User: Which surface does the binder cover? The target is an MSP domain-containing protein from Angiostrongylus, possibly a single domain of it, and the design is an 80-residue minibinder.

Target: MKVEPGIVNFSTAGGKLNVVLRNEVGARVAFKVKCSNNHEYGILPIYGFIKVSETASLEITRLPGKPKEDKMVILWEEAKASSTEAKDAFTNPTNVQSITVPLIQSSS

Starting binder: LLLIIIIIILLLLIKKVKDEKLRKLLQEILYRLVENFYKKVEEKGKEPTEKEIKEFLEEAIEYLIQFIKNYKQKDYDFDE

The two are predicted to dock like this:
Amino acid sequence: MKVEPGIVNFSTAGGKLNVVLRNEVGARVAFKVKCSNNHEYGILPIYGFIKVSETASLEITRLPGKPKEDKMVILWEEAKASSTEAKDAFTNPTNVQSITVPLIQSSS
Amino acid sequence: LLLIIIIIILLLLIKKVKDEKLRKLLQEILYRLVENFYKKVEEKGKEPTEKEIKEFLEEAIEYLIQFIKNYKQKDYDFDE
């Protein structure tokens, strides 16, 4: 499971940026997204499935505001073939992996 | 001016939200969107057109809806 970009850089004017989740695992995955700062960031979707060798795009919206270092944590695990709801994989997690993506701001 | 009226209406609508955390979040969102729009107006050096104000309203509503949806989904897993 790879995340691109590995660091999300917003301007102080905010905006919308996409983060791509690449499923390089040999099976379908379920994912969940957590954020350290729900006052600054809106993330959609926060649950989903990614088929083998496919990608998912997260739309991350940051409000205009002061620089603050935050992070997004992407939880994922291999989905069972019968699974139809991604959130169910995270209600009682047993083999969940995590990837942390820094959310930073620069004036560029 | 039309922009000020829109901002007041949105503020009044947000004040009706019962959830204090959500209400404060939406207020902060609106303030920051207004600040960003004003910055764009300064860079342009002209008064905003009716079209630009309408686009701001549409964008503001979209941001507010996105953060409401995100807030409702994250209520159990916030701040990690």

Model: The site consists mostly of strands and loops, mixing hydrophobic and charged side chains. All structures and binding changes here are computed, with no measurement to confirm them.

User: What does the binder substitution R32Q do to predicted binding?

Model: It weakens it. Binder helix 2 loses a positive charge, but neither version has a reliable pose, so contacts cannot explain why. The start remains the reference, the design to beat.

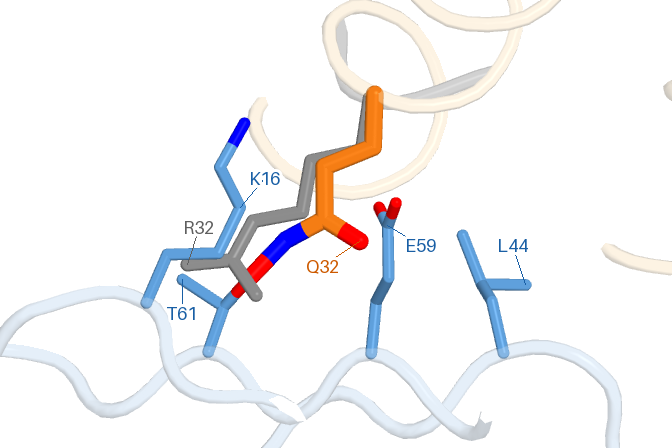
R32Q near target K16, L44, E59 and T61, with the old side chain gray (overlaid on the new pose), the new one orange and target residues blue. In every panel, a dashed line is a polar contact in that particular model; only those that persist from model to model count as bonds in the text.

User: R32Y, Y63W, Q66E and D79E: keep or toss?

Model: Toss; predicted binding worsens. This candidate alters helices 2 and 3 and the tail loop, yet its placement stays uncertain and no substitution can be singled out.

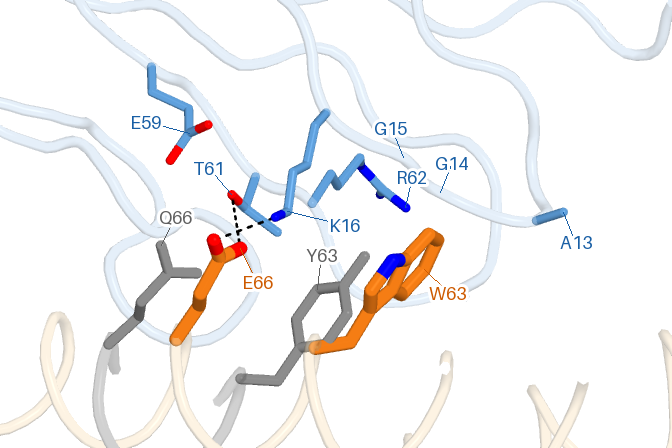
Y63W and Q66E with target K16, E59, T61 and R62.

User: Does the candidate with I29V, Q66I and F78Y bind less well than the reference?

Model: No, it is predicted to bind better, and becomes the reference. A credible pose emerges: V29 on helix 2 meets target L63, while I66 on helix 3 rests against target G42, L44 and T61. Y78 finds no lasting partner. Isoleucine plausibly suits that largely nonpolar patch better than glutamine, though the substitutions share the credit.

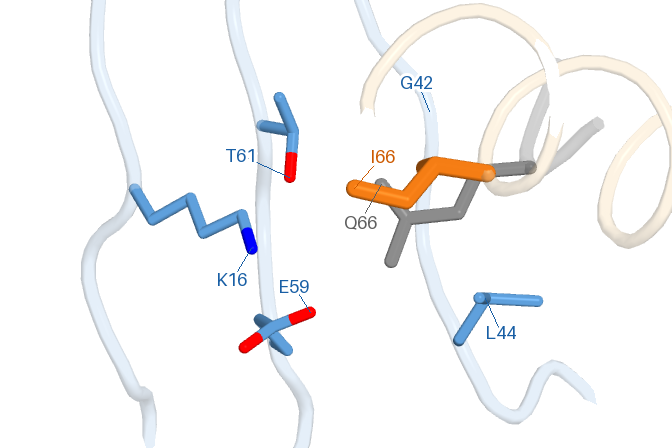
Q66I with target G42, L44 and T61.

User: Is E80R predicted to strengthen or weaken binding?

Model: Neither; it stays about the same, so the reference stands. The terminal glutamate only grazes target K34, and arginine settles on nothing. I66 also leaves target G42, apparently at little cost.

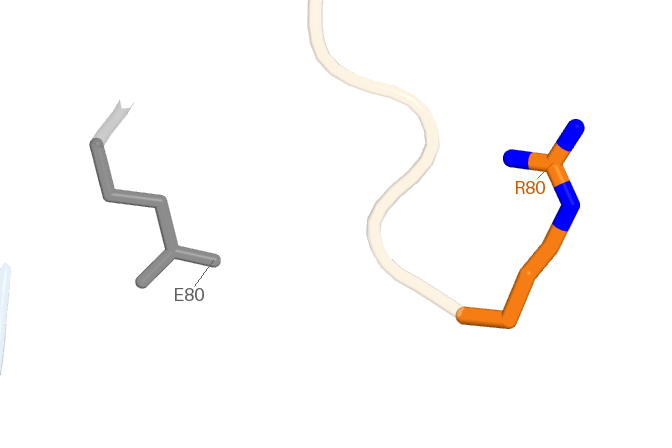
E80R, old binder overlaid on the new pose, with no target residue near enough to draw.

User: What do E28S, R32H, I66M and Y76Q do?

Model: They weaken predicted binding. Serine drops E28's hydrogen bond to target H39, histidine drops R32's salt bridge to target E40, and binder E62 leaves target K16. M66 adds target I43 and Q76 hydrogen-bonds to target K87, but these gains seemingly fail to compensate.

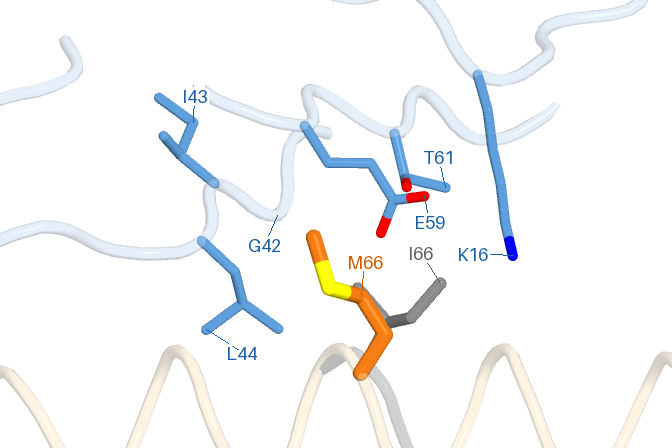
I66M with target G42, I43, L44 and T61.

User: Keep or toss D79W?

Model: Either; predicted binding is essentially unaffected, and the reference stays. Unlike the unengaged aspartate, tryptophan lies against target K34, C35 and S36. Extra contact from the tail need not mean tighter binding.

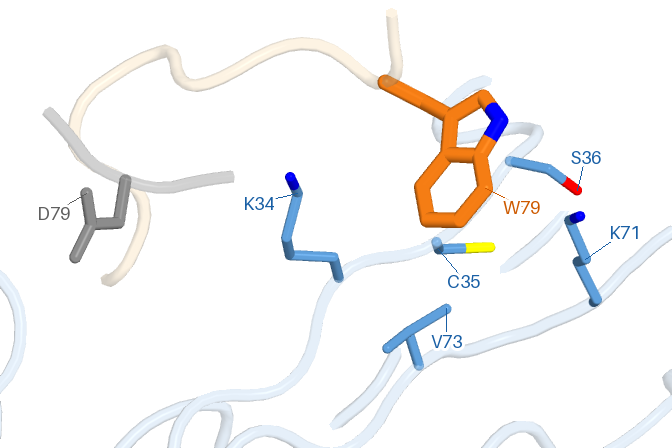
D79W with target K34, C35 and S36, old binder overlaid on the new pose.

User: With R32A, N36E, K54L and K74Q, is binding poorer than the reference's?

Model: No, it is modelled as better, and all four carry forward. A32 gives up the salt bridge to target E40 but still touches target L63. E36 adds target A13 to its contact with P64. Q74 preserves lysine's hydrogen bond to target N38 and its packing on N38 and I46, while L54 stays off the interface. Binder D77 gains a salt bridge to target K32. Shedding positive charge may help near the target's lysines, but no substitution is isolated.

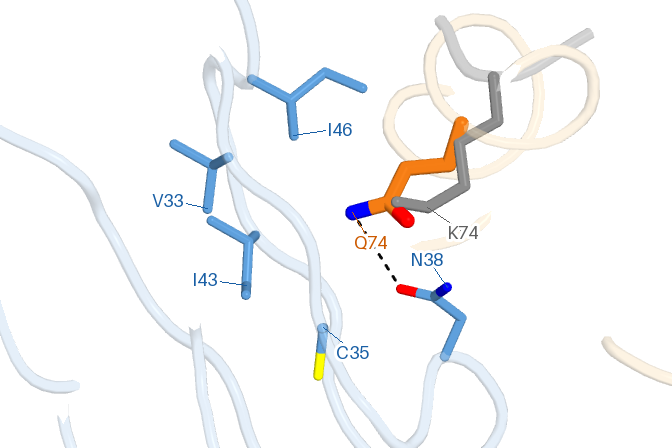
K74Q with target N38, I43 and I46.

User: Should Y78F strengthen or weaken binding?

Model: It is predicted to strengthen it, giving a new reference. Where tyrosine has no stable contact, phenylalanine nestles against target N38 and H39, with a backbone hydrogen bond to N38. Losing the hydroxyl may let the ring settle there. Binder D75 also gains a salt bridge to target K87, although D77 lets go of target Y47.

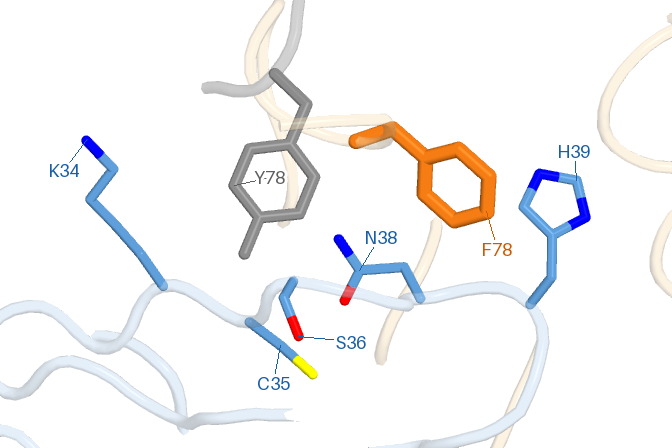
Y78F with target S36, N38 and H39.

User: What is the effect of L25F, E36K and D77P?

Model: Predicted binding weakens. F25 makes fuller contact with target H39, and K36 hydrogen-bonds to the backbone of target A13. However, proline cannot keep D77's salt bridge to target K32, and binder E28, A32 and I66 lose target H39, L63 and G42, respectively. Those losses probably outweigh the gains.

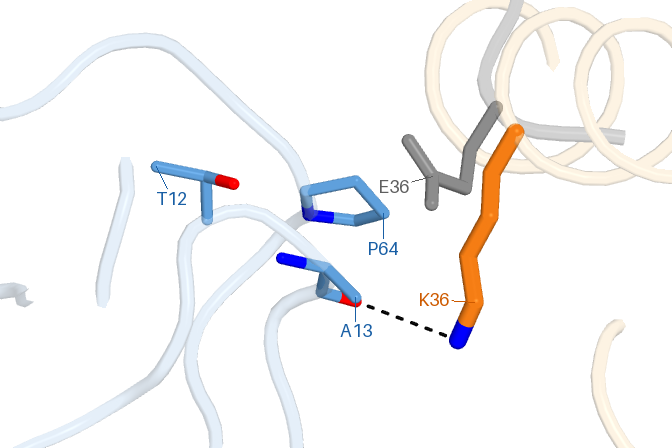
E36K with target T12, A13 and P64.

User: E80N: keep or toss?

Model: Keep; predicted binding improves, making this the reference. In the previous reference, E80 forms a salt bridge with target K34, whereas asparagine merely brushes target C35 and S36. The contacts do not explain the gain.

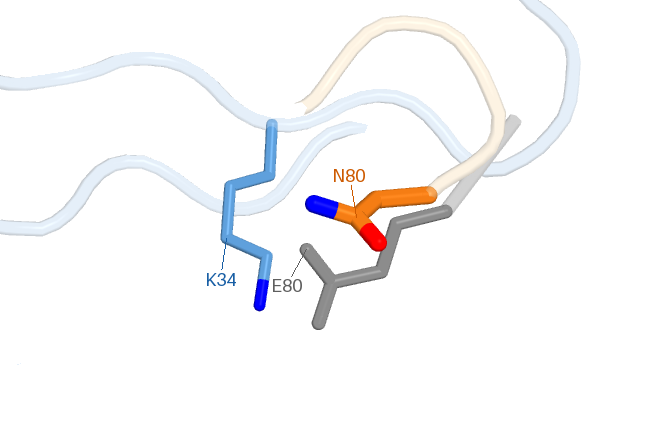
E80N with target K34.

User: Does the L25K, V29M, A32L and L33Y candidate bind less well?

Model: Yes, far less well in the prediction. On helix 2, K25 loses leucine's contact with target H39. M29 and Y33 still reach target L63 and P64, respectively, but L32 only skims L63. Farther away, binder I66 loses target G42, D75 its salt bridge and F78 its backbone hydrogen bond. The added bulk may push the binder out of position.

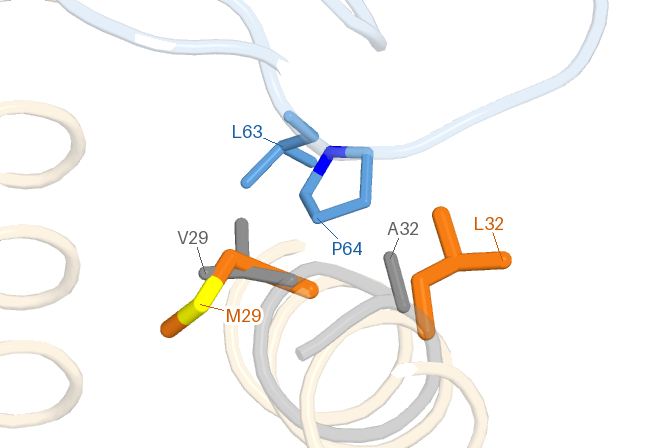
A32L and V29M with target L63 and P64.

User: Do K69W, N70L, Q74N and N80R strengthen or weaken binding?

Model: They are predicted to weaken it greatly, leaving no trustworthy pose. In the reference, K69 leans on target L44, N70 sits over target G42 and hydrogen-bonds to the I43 backbone, and Q74 hydrogen-bonds to target N38. Leucine's side chain cannot hydrogen-bond, and asparagine may be too short at 74, though the blame cannot be divided.

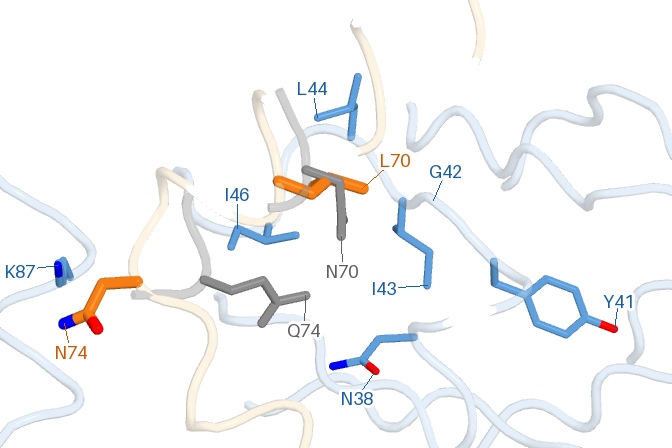
N70L and Q74N with target N38, G42, I43 and I46.

User: What does V29Y do?

Model: It sharply weakens predicted binding. Tyrosine retains target L63, adds H39 and hydrogen-bonds to the backbone of target N38, while binder L33 gains L63. Yet binder I66 loses target G42, D77 its salt bridge and F78 its backbone hydrogen bond. This lone substitution suggests that a large ring here disturbs the wider fit.

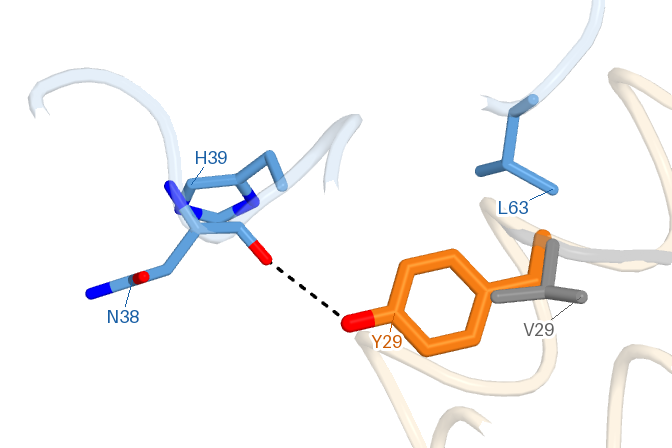
V29Y with target N38, H39 and L63.

User: And F78Y alone: keep or toss?

Model: Toss; computed binding worsens. The ring abandons target N38 and H39, the backbone hydrogen bond disappears, and tyrosine just grazes target K34. This mirrors the earlier Y78F result.

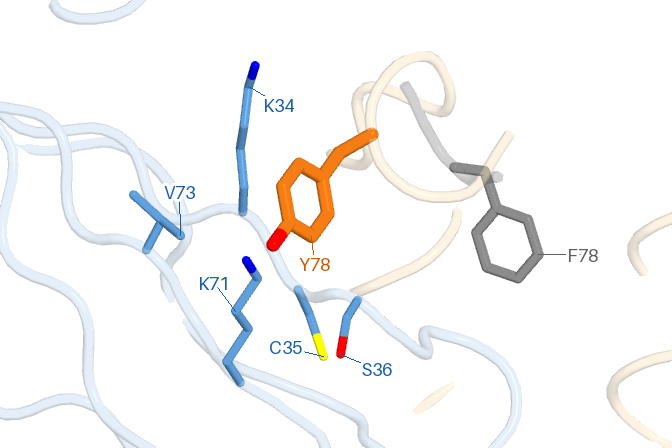
F78Y with target K34, C35 and S36, old binder overlaid on the new pose.

User: Do E28D, E62Q, Q73N and D75E leave it binding less well?

Model: Yes, much less well, as modelled. The shorter D28 and N73 lose hydrogen bonds to target H39 and the target I46 backbone, respectively. Q62 reduces a salt bridge with target K16 to a hydrogen bond, E75 switches from target K87 to K32, and binder F78 comes away. Reach and charge appear to matter even in conservative swaps.

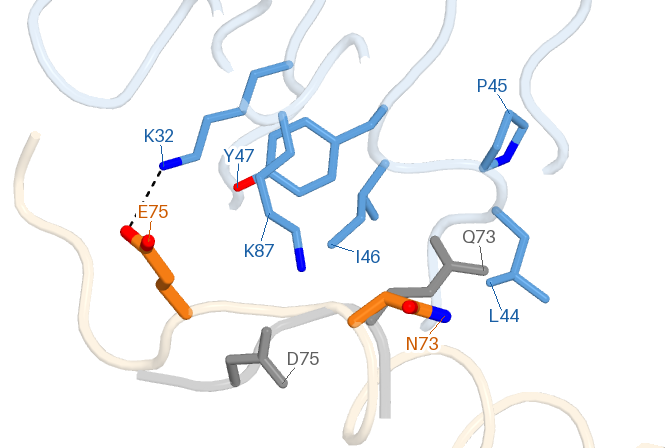
Q73N and D75E with target K32, I46 and K87.

User: Are E28L, Y63D, K69D and D75E expected to strengthen or weaken binding?

Model: They are expected to weaken it severely, and the pose becomes unreliable. Leucine cannot supply E28's hydrogen bond. Aspartates replace Y63, which covers target T61 and L63, and K69, which lies along target L44. Short, charged side chains probably suit those surfaces poorly, but each one's share is unknown.

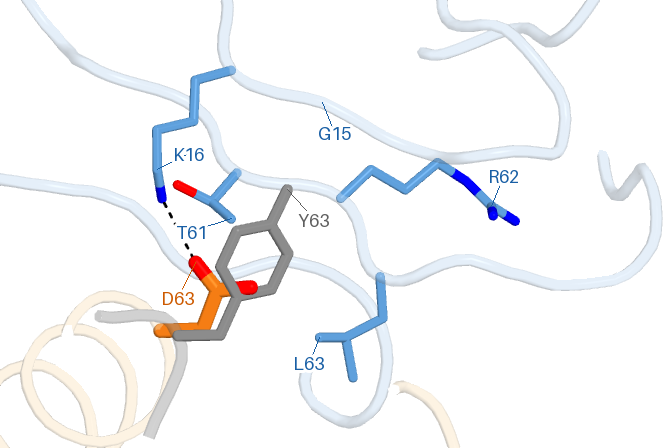
Y63D with target T61, R62 and L63.

User: What do I5R, E28N, Y31R and F78Y do?

Model: They strengthen predicted binding, and all carry forward. N28 hydrogen-bonds to the backbone of target H39, replacing glutamate's bond to that residue, and binder Y76 gains contact with target K87. Positions 5 and 31 stay off the interface, while Y78 again forfeits phenylalanine's contacts. Since F78Y alone is unfavorable, the others presumably offset it, but the contacts do not settle how.

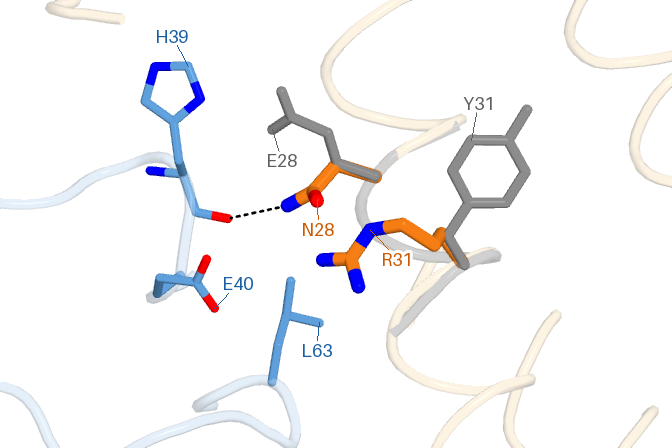
E28N and Y31R with target H39, E40 and L63.

User: Which design is best overall?

Model: That last candidate, which has a confidently modelled interface and is predicted to bind far better than the start.

Final binder: LLLIRIIIILLLLIKKVKDEKLRKLLQNVLRALVEEFYKKVEEKGKEPTEKEILEFLEEAIEYLIIFIKNYKQQDYDYDN

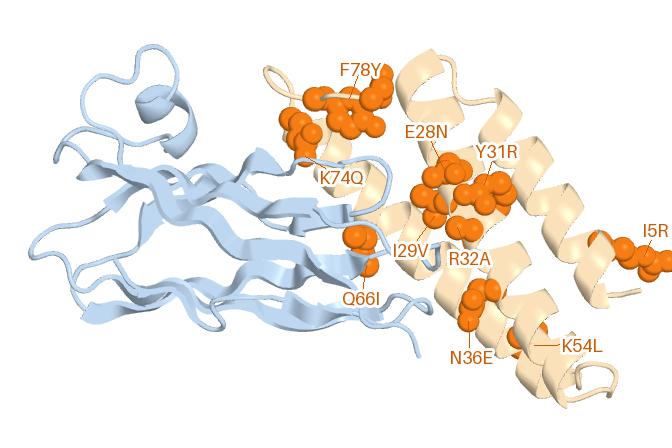
The final complex, target pale blue and binder pale orange, with side chains that differ from the start as orange spheres.

User: What does this target want from a binder?

Model: The predictions favor a hydrophobic center on helix 3: binder Y63, I66 and F67 covering target G42, L44, T61 and L63, with K69 alongside L44. On helix 2, they favor compact V29 and A32 against target L63, with L33 and E36 at target P64.

Around that center, they favor polar side chains of suitable reach. Binder N28, N70 and Q73 hydrogen-bond to the target backbone at H39, I43 and I46, and Q74 bonds to target N38. Acidic binder E62 and D77 pair with target K16 and K32. At binder position 78, phenylalanine beats tyrosine in direct comparisons, although the best design does without it.

The predictions argue against a bulky ring at binder position 29. More tentatively, since these substitutions come in groups, they discourage crowding helix 2, putting aspartates on the hydrophobic center, and shortening or removing the hydrogen-bonding side chains at 70, 73 and 74.